The target is a bacterial DUF4209 domain-containing protein. Its binding site is a mostly helical surface where hydrophobic side chains mix with polar and charged ones.

Target sequence: MTDPSDFDVSQLCKSMGENSWILHHLFVRLTEKYNAKSEDYLAFFYRSHLFDKSKQSIIEKGILAFFTEDYITAIHLFVPQIEAAIRTLVELKGGLLVVENNYDGFKFKTLDALLRDDIVKEYFGEDIAFYLRILLSDQRGWNIRNKVCHGISPIEEFNDSRADRIMHVMLCLAIVKERNA

The starting design is a 64-residue minibinder with two helices: MERDDDDDGDFESELEELIEEFFEFEMDMARFASRSSSDDEDDEQDYEELEEMLDRIFRRIDII

Co-folded model of the target and the binder:
Amino acid sequence: MTDPSDFDVSQLCKSMGENSWILHHLFVRLTEKYNAKSEDYLAFFYRSHLFDKSKQSIIEKGILAFFTEDYITAIHLFVPQIEAAIRTLVELKGGLLVVENNYDGFKFKTLDALLRDDIVKEYFGEDIAFYLRILLSDQRGWNIRNKVCHGISPIEEFNDSRADRIMHVMLCLAIVKERNA
Amino acid sequence: MERDDDDDGDFESELEELIEEFFEFEMDMARFASRSSSDDEDDEQDYEELEEMLDRIFRRIDII
């Protein structure tokens, strides 16, 4: 498998910017249609074993922040839980969370390295794995996780477009790919 | 088991279906935009398929 070109990354970033309003409207209309509450979104997320049950109150606050347009809070609460869920996926499927460093020790893989792991590609497919990398950790993309964790996100990037994509990632992680019936 | 294709189903099922269909549309659109050497007839058919996908999404969320 080849790494995506700069042009491919640029096209996905353009699409994410142009189409996030559709995703936002999707969330608003479905929530209205079903009179959905934070409990309904929590139940959806915890279908997945990837989210740590002991962090439920954090995820609930993220949901409430999202639907009150507090995108600073929603993104800051969701991003660490997304990274933890990806590490859990790799661990559950027998993957390595560490790499050997030059000093005869081990360090944890970066999120970008985890998202390039065959386990993630096999579980989500190539398209979702690419989307996750471009959104969260690729310097050529939106790079949300790194910018948030380093404190360098411009304030205007805590907007509905970015929050919609972070919510979409949460939902993608909640969709169970394993047989469980 | 959900049984009726004409019903909207429940919140969980519809949310899952729509976010998957939206993502499929987005990736297909990005691939269409990335191709530079497509036949004009292939481009027209692909464009029609993308419009049809988007139309289905809009109908399900009452934009059109």
């Amino acid at each position: 498998m080849t790494d995506p070109s700069d042009f491919d990354v640029s096209q996905l970033c353009k699409s994410m910017g142009e189409n996030s309003w559709i995703l936002h409207h999707l969330f608003v209309r479905l929530t209205e249609k079903y009179n959905a509450k934070s409990e309904d979104y929590l139940a959806f997320f915890y279908r997945s074993h990837l989210f740590d049950k002991s962090k439920q109150s954090i995820i609930e606050k993220g949901i409430l922040a999202f639907f009150t347009e507090d995108y600073i809070t929603a993104i800051h609460l969701f991003v660490p839980q997304i990274e933890a869920a990806i590490r859990t996926l790799v661990e559950l499927k027998g993957g390595l969370l560490v790499v050997e460093n030059n000093y005869d020790g081990f360090k944890f893989k970066t999120l970008d390295a985890l998202l390039r792991d065959d386990i993630v590609k096999e579980y989500f497919g190539e398209d979702i794995a690419f989307y996750l990398r471009i959104l969260l950790s690729d310097q050529r993309g939106w790079n949300i996780r790194n910018k948030v964790c380093h404190g360098i996100s411009p304030i205007e990037e805590f907007n509905d477009s970015r929050a919609d994509r972070i919510m979409h990632v949460m939902l993608c992680l909640a969709i169970v790919k394993e047989r469980n019936a | 088991m959900e049984r009726d294709d004409d019903d909207d189903g429940d919140f969980e099922s519809e949310l899952e279906e729509l976010i998957e269909e939206f993502f499929e549309f987005e990736m297909d659109m990005a691939r269409f935009a990335s191709r530079s050497s497509s036949d004009d007839e292939d481009d027209e058919q692909d464009y029609e398929e993308l419009e049809e996908m988007l139309d289905r999404i809009f109908r399900r969320i009452d934009i059109i």

None of these binders has been made or assayed, so all structures and outcomes are predictions. Each mutant carries replacements in the parent, the best binder so far.

## Mutant 1: F22->N

Q: Binder F22, in helix 1, rests against target N19, I22, L23 and R165. What does F22->N do to binding?

A: Predicted binding falls sharply. Asparagine keeps only L23, probably being too small and polar to stand in for the ring.

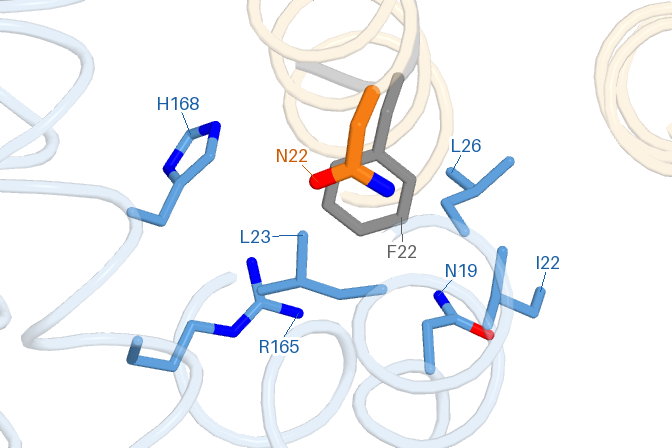
F22->N near target N19, I22, L23 and R165, with the old side chain gray, the new orange and target residues blue. Here and below, any dashes link polar atoms that lie close in one sampled model; only those that persist from model to model count as bonds in the text.

## Mutant 2: E12->L, F22->A, E26->Q

Q: Alongside F22 in helix 1, E12 touches target F44, while E26 hydrogen-bonds to target S15 and pairs with R165. Would dropping this mutant mean missing a better binder?

A: No, predicted binding declines. L12 keeps target F44, Q26 hydrogen-bonds to target R165, and A22 only grazes the surface. Losing the ring is a plausible cause, though not isolated here.

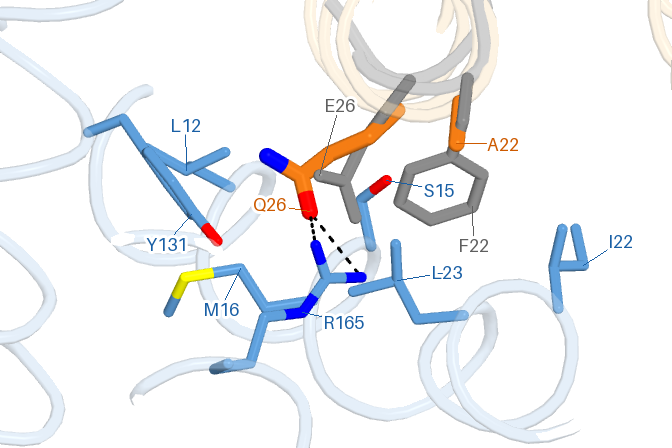
E26->Q and F22->A near target S15, I22, L23 and R165.

## Mutant 3: E14->I

Q: In helix 1, E14 touches target L30, hydrogen-bonds to Y34 and salt-bridges K33. Where does E14->I rank?

A: Level with the parent in predicted binding. Isoleucine still covers L30 and Y34, suggesting the polar bonds are dispensable.

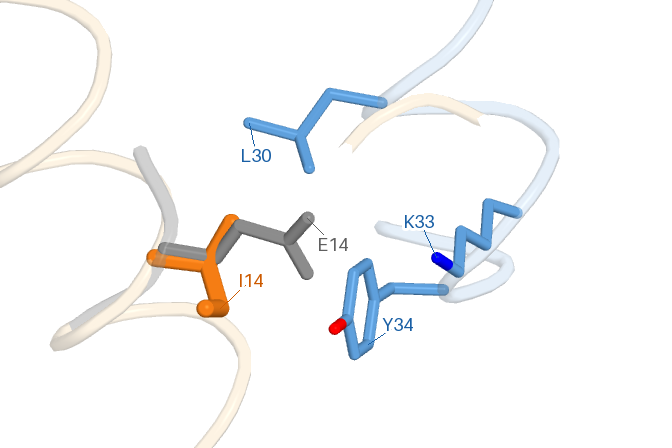
E14->I beside target L30, K33 and Y34.

## Mutant 4: D10->S, F23->L, D62->N

Q: F23, in helix 1, contacts target D127, I128, Y131 and H168. Loop residues D10 and D62 graze target Y34 and R29, respectively. What follows from replacing them?

A: Weaker predicted binding. Binder L23 loses target D127, S10 changes little and N62 disengages. Leucine may fit less well, but the effects cannot be separated.

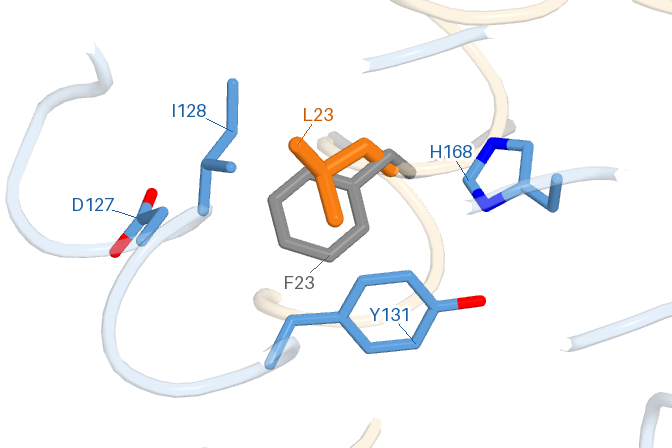
F23->L beside target D127, I128, Y131 and H168.

## Mutant 5: F23->K

Q: Here only that ring, beside target Y131 and H168, is replaced. Is F23->K worth keeping?

A: No, predicted binding is far weaker. Lysine retains only target I128, likely sacrificing packing while putting charge against a hydrophobic surface.

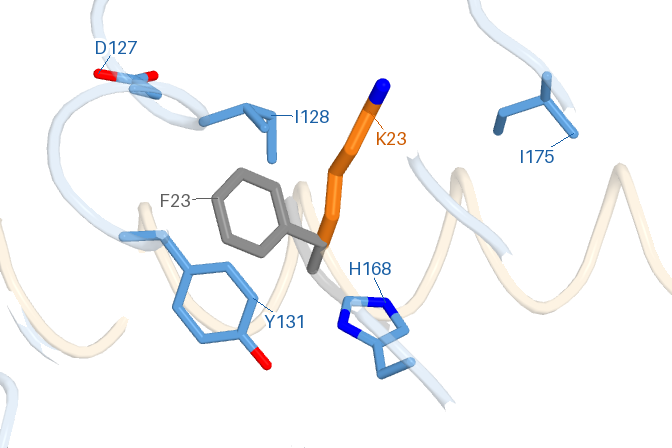
F23->K near target D127, I128, Y131 and H168.

## Mutant 6: G9->V, R31->N, I63->V

Q: In the binder's loops, G9 makes a backbone hydrogen bond to target Y34, and I63 touches target W21 and H25. R31, in helix 1, pairs with target D127. How does this mutant rank?

A: Below the parent in predicted binding. All those interactions fade, and any of the losses could be responsible.

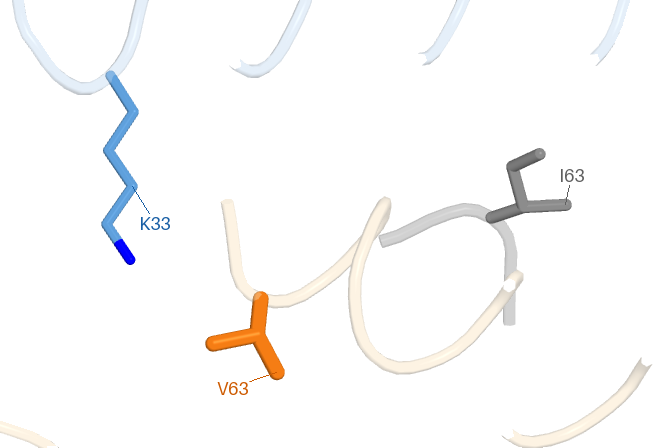
I63->V near target K33, with the old binder overlaid on the new pose.

## Mutant 7: F23->N, E26->Q, S34->K

Q: Along helix 1, F23 meets the target's Y131 patch, E26 its S15 and R165, and S34 its F7. What is the combined effect?

A: Predicted binding is about unchanged. N23 hydrogen-bonds to target H168, Q26 covers target I128 and Y131, and K34 salt-bridges target D127. Together they may compensate for the ring.

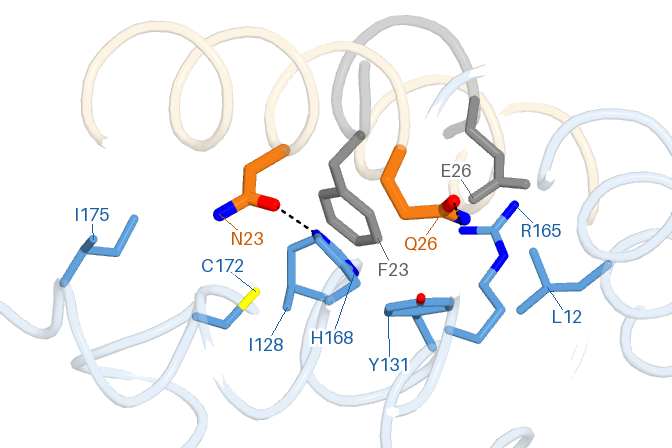
E26->Q and F23->N near target I128, Y131, R165 and H168.

## Mutant 8: F22->L

Q: Leucine replaces the ring lying against target I22 and L23. Would skipping it cost us a better binder?

A: No, modelled binding drops steeply. Leucine touches target L26 instead of the ring's partners, so hydrophobicity alone seems insufficient.

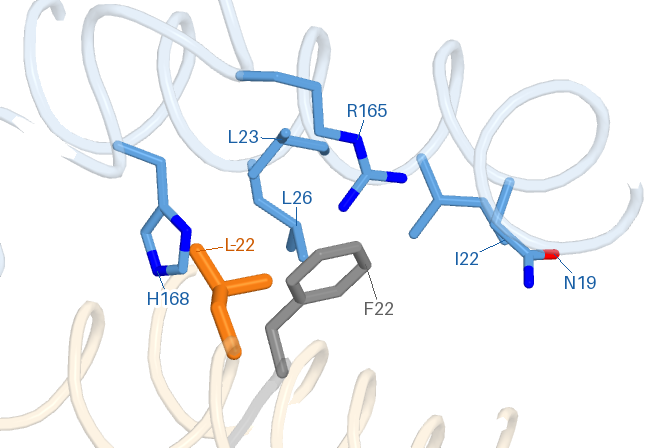
F22->L near target N19, I22, L23 and L26.

## Mutant 9: M27->E

Q: M27, in helix 1, lies against target D127 and F130. Where does M27->E place?

A: Below the parent in computed binding. Glutamate touches target I128 but loses F130 and sits near D127, where like charges probably repel.

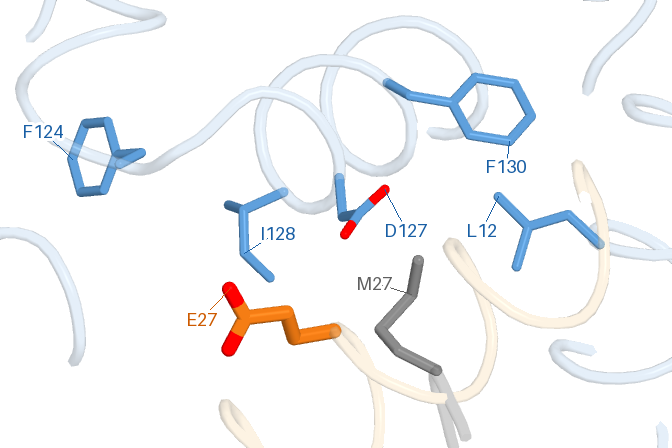
M27->E near target D127, I128 and F130.

## Mutant 10: A33->I

Q: A33, late in helix 1, just brushes target F7 and Q11. How does A33->I affect binding?

A: Predicted binding improves, and this becomes the parent. Isoleucine only skims Q11, while binder D62 gains contact with target R29. The contacts do not clearly explain the gain.

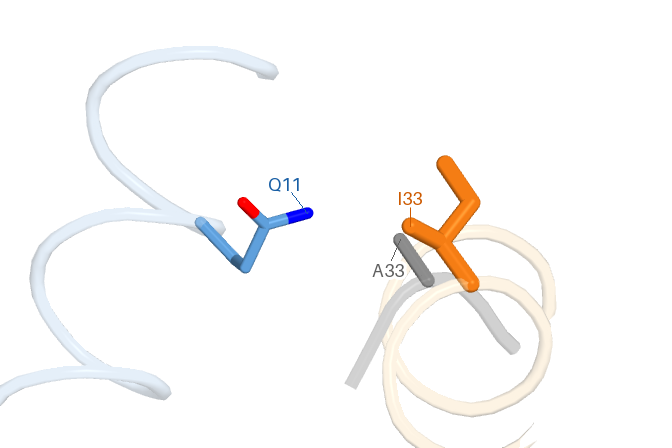
A33->I beside target Q11.

## Mutant 11: D7->E, A30->I, S37->G

Q: Neither A30 in helix 1 nor loop residues D7 and S37 steadily touch the target. Would discarding this mutant lose a better binder?

A: Yes, it is predicted to bind better and becomes the parent. I30 reaches target Q11 and L12, and binder I33 settles against Q11. E7 and G37 stay uninvolved, so added packing is the likely, though unisolated, explanation.

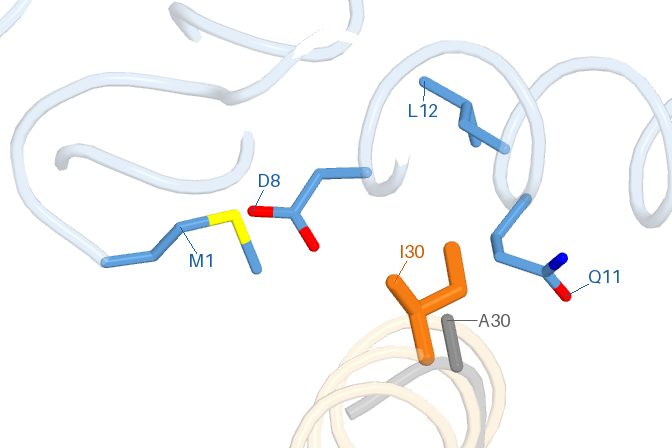
A30->I near target D8, Q11 and L12.

## Mutant 12: E12->Q

Q: Binder E12 leans on target F44. How does E12->Q compare with the parent?

A: Predicted binding is level. Glutamine keeps that contact, suggesting the charge matters little.

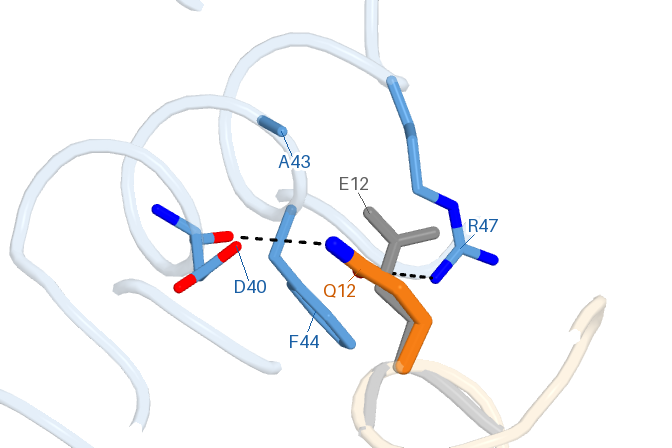
E12->Q near target D40, A43, F44 and R47.

## Mutant 13: M1->S, E12->F, L50->A

Q: E12 touches target F44, whereas the binder's terminal M1 and helix 2 residue L50 lack steady target contacts. What do these replacements do?

A: They greatly reduce predicted binding. F12 reaches target A43, F44 and R47, but binder I19 and E20 lose target L26 and I175, respectively. The ring might shift the helix, or L50->A might loosen the fold; the contacts cannot decide.

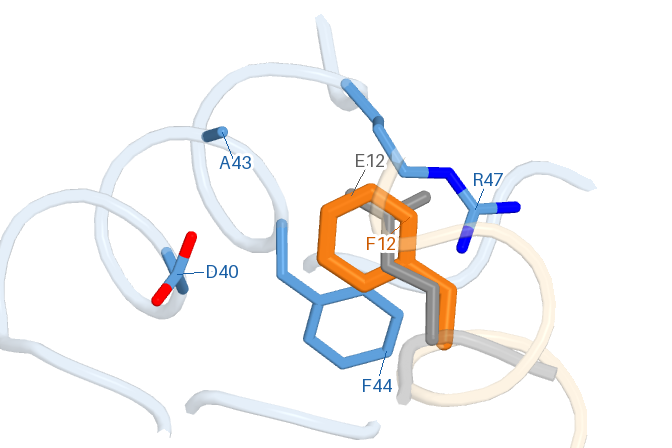
E12->F near target A43, F44 and R47.

## Mutant 14: D43->Q

Q: D43, in helix 2, has no lasting target contact. Would omitting D43->Q overlook a better binder?

A: No, expected binding is about the same, probably because glutamine also stays off the interface.

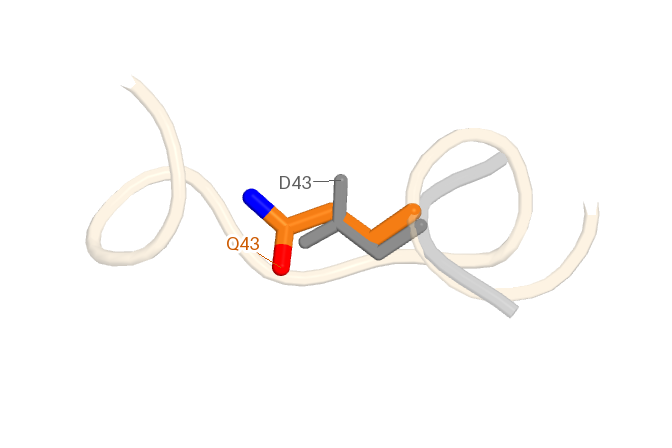
D43->Q, with no target residue close enough to draw.

## Mutant 15: M27->E

Q: In the current parent, M27 still contacts target D127 and F130. How does M27->E rank here?

A: Far below the parent in predicted binding. Glutamate touches only target I128, and binder I19 loses target L26 and H168. An acid again seems ill suited near D127.

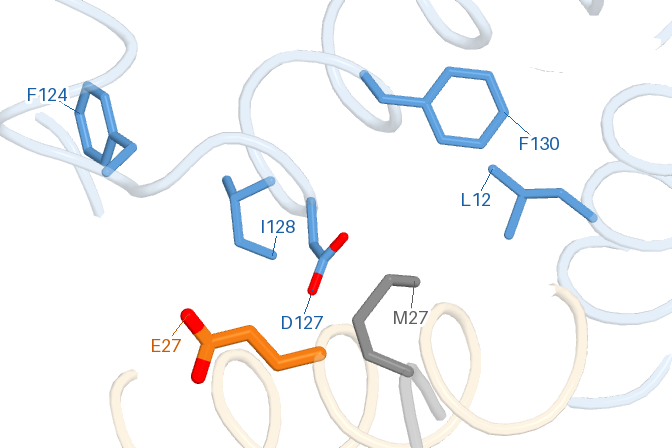
M27->E beside target F124, D127, I128 and F130.

## Mutant 16: E20->V

Q: E20, in helix 1, rests on target I175. What is the consequence of E20->V?

A: Essentially unaltered predicted binding. Valine only grazes I175, suggesting this contact is peripheral.

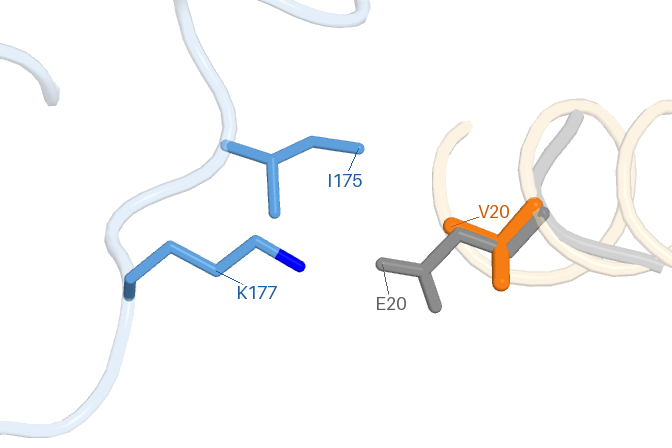
E20->V near target I175 and K177.

## Mutant 17: D5->E, E14->I, F23->N

Q: Loop residue D5 has no steady partner, E14 meets target L30, K33 and Y34, and F23 covers the target's Y131 patch. Should this mutant stay on the panel?

A: No, predicted binding declines. E5 stays free, I14 loses the polar bonds, and N23 only hydrogen-bonds to target H168. Since E14->I was neutral earlier, the lost ring is the likeliest cause, now without mutant 7's Q26 and K34.

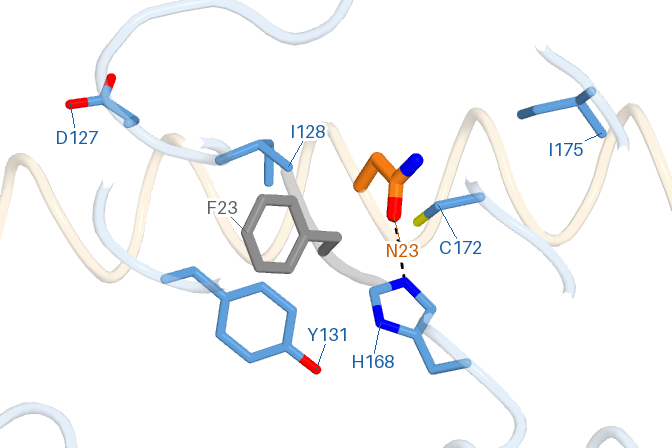
F23->N near target D127, I128, Y131 and H168.

## The final design

The best design is mutant 11, carrying D7->E, A30->I, A33->I and S37->G: MERDDDEDGDFESELEELIEEFFEFEMDMIRFISRSGSDDEDDEQDYEELEEMLDRIFRRIDII

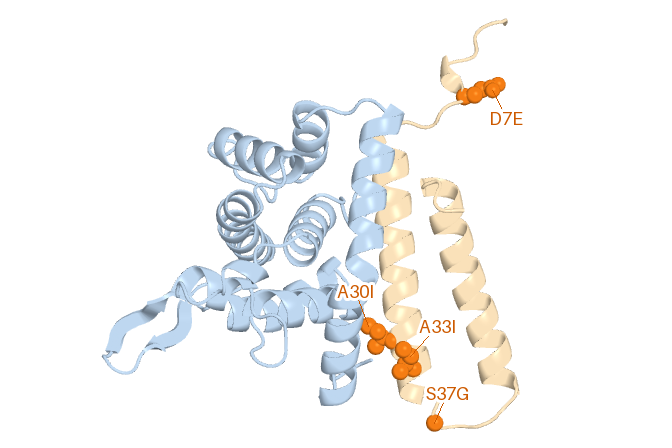
The final complex, with the target pale blue, the binder pale orange and side chains changed from the start as orange spheres.

The predictions favor a binder that lays helix 1 along the site. Its hydrophobic F11, L15, L18 and I19 line the interface, supported by F58, I61 and I63 near the C-terminus, though none was varied alone. Phenylalanine is preferred at binder position 22, and also at 23, where its loss is tolerated only alongside Q26 and K34. Isoleucine is favored at 33 and probably 30, facing target Q11.

Binder positions 12, 14, 20 and 43 tolerate glutamine, isoleucine, valine and glutamine, respectively. The best design keeps the salt bridges from E16, E26 and R31 to target R47, R165 and D127. The predictions argue against smaller side chains at binder position 22, lysine at 23, and trading methionine at 27 for an acid beside target D127.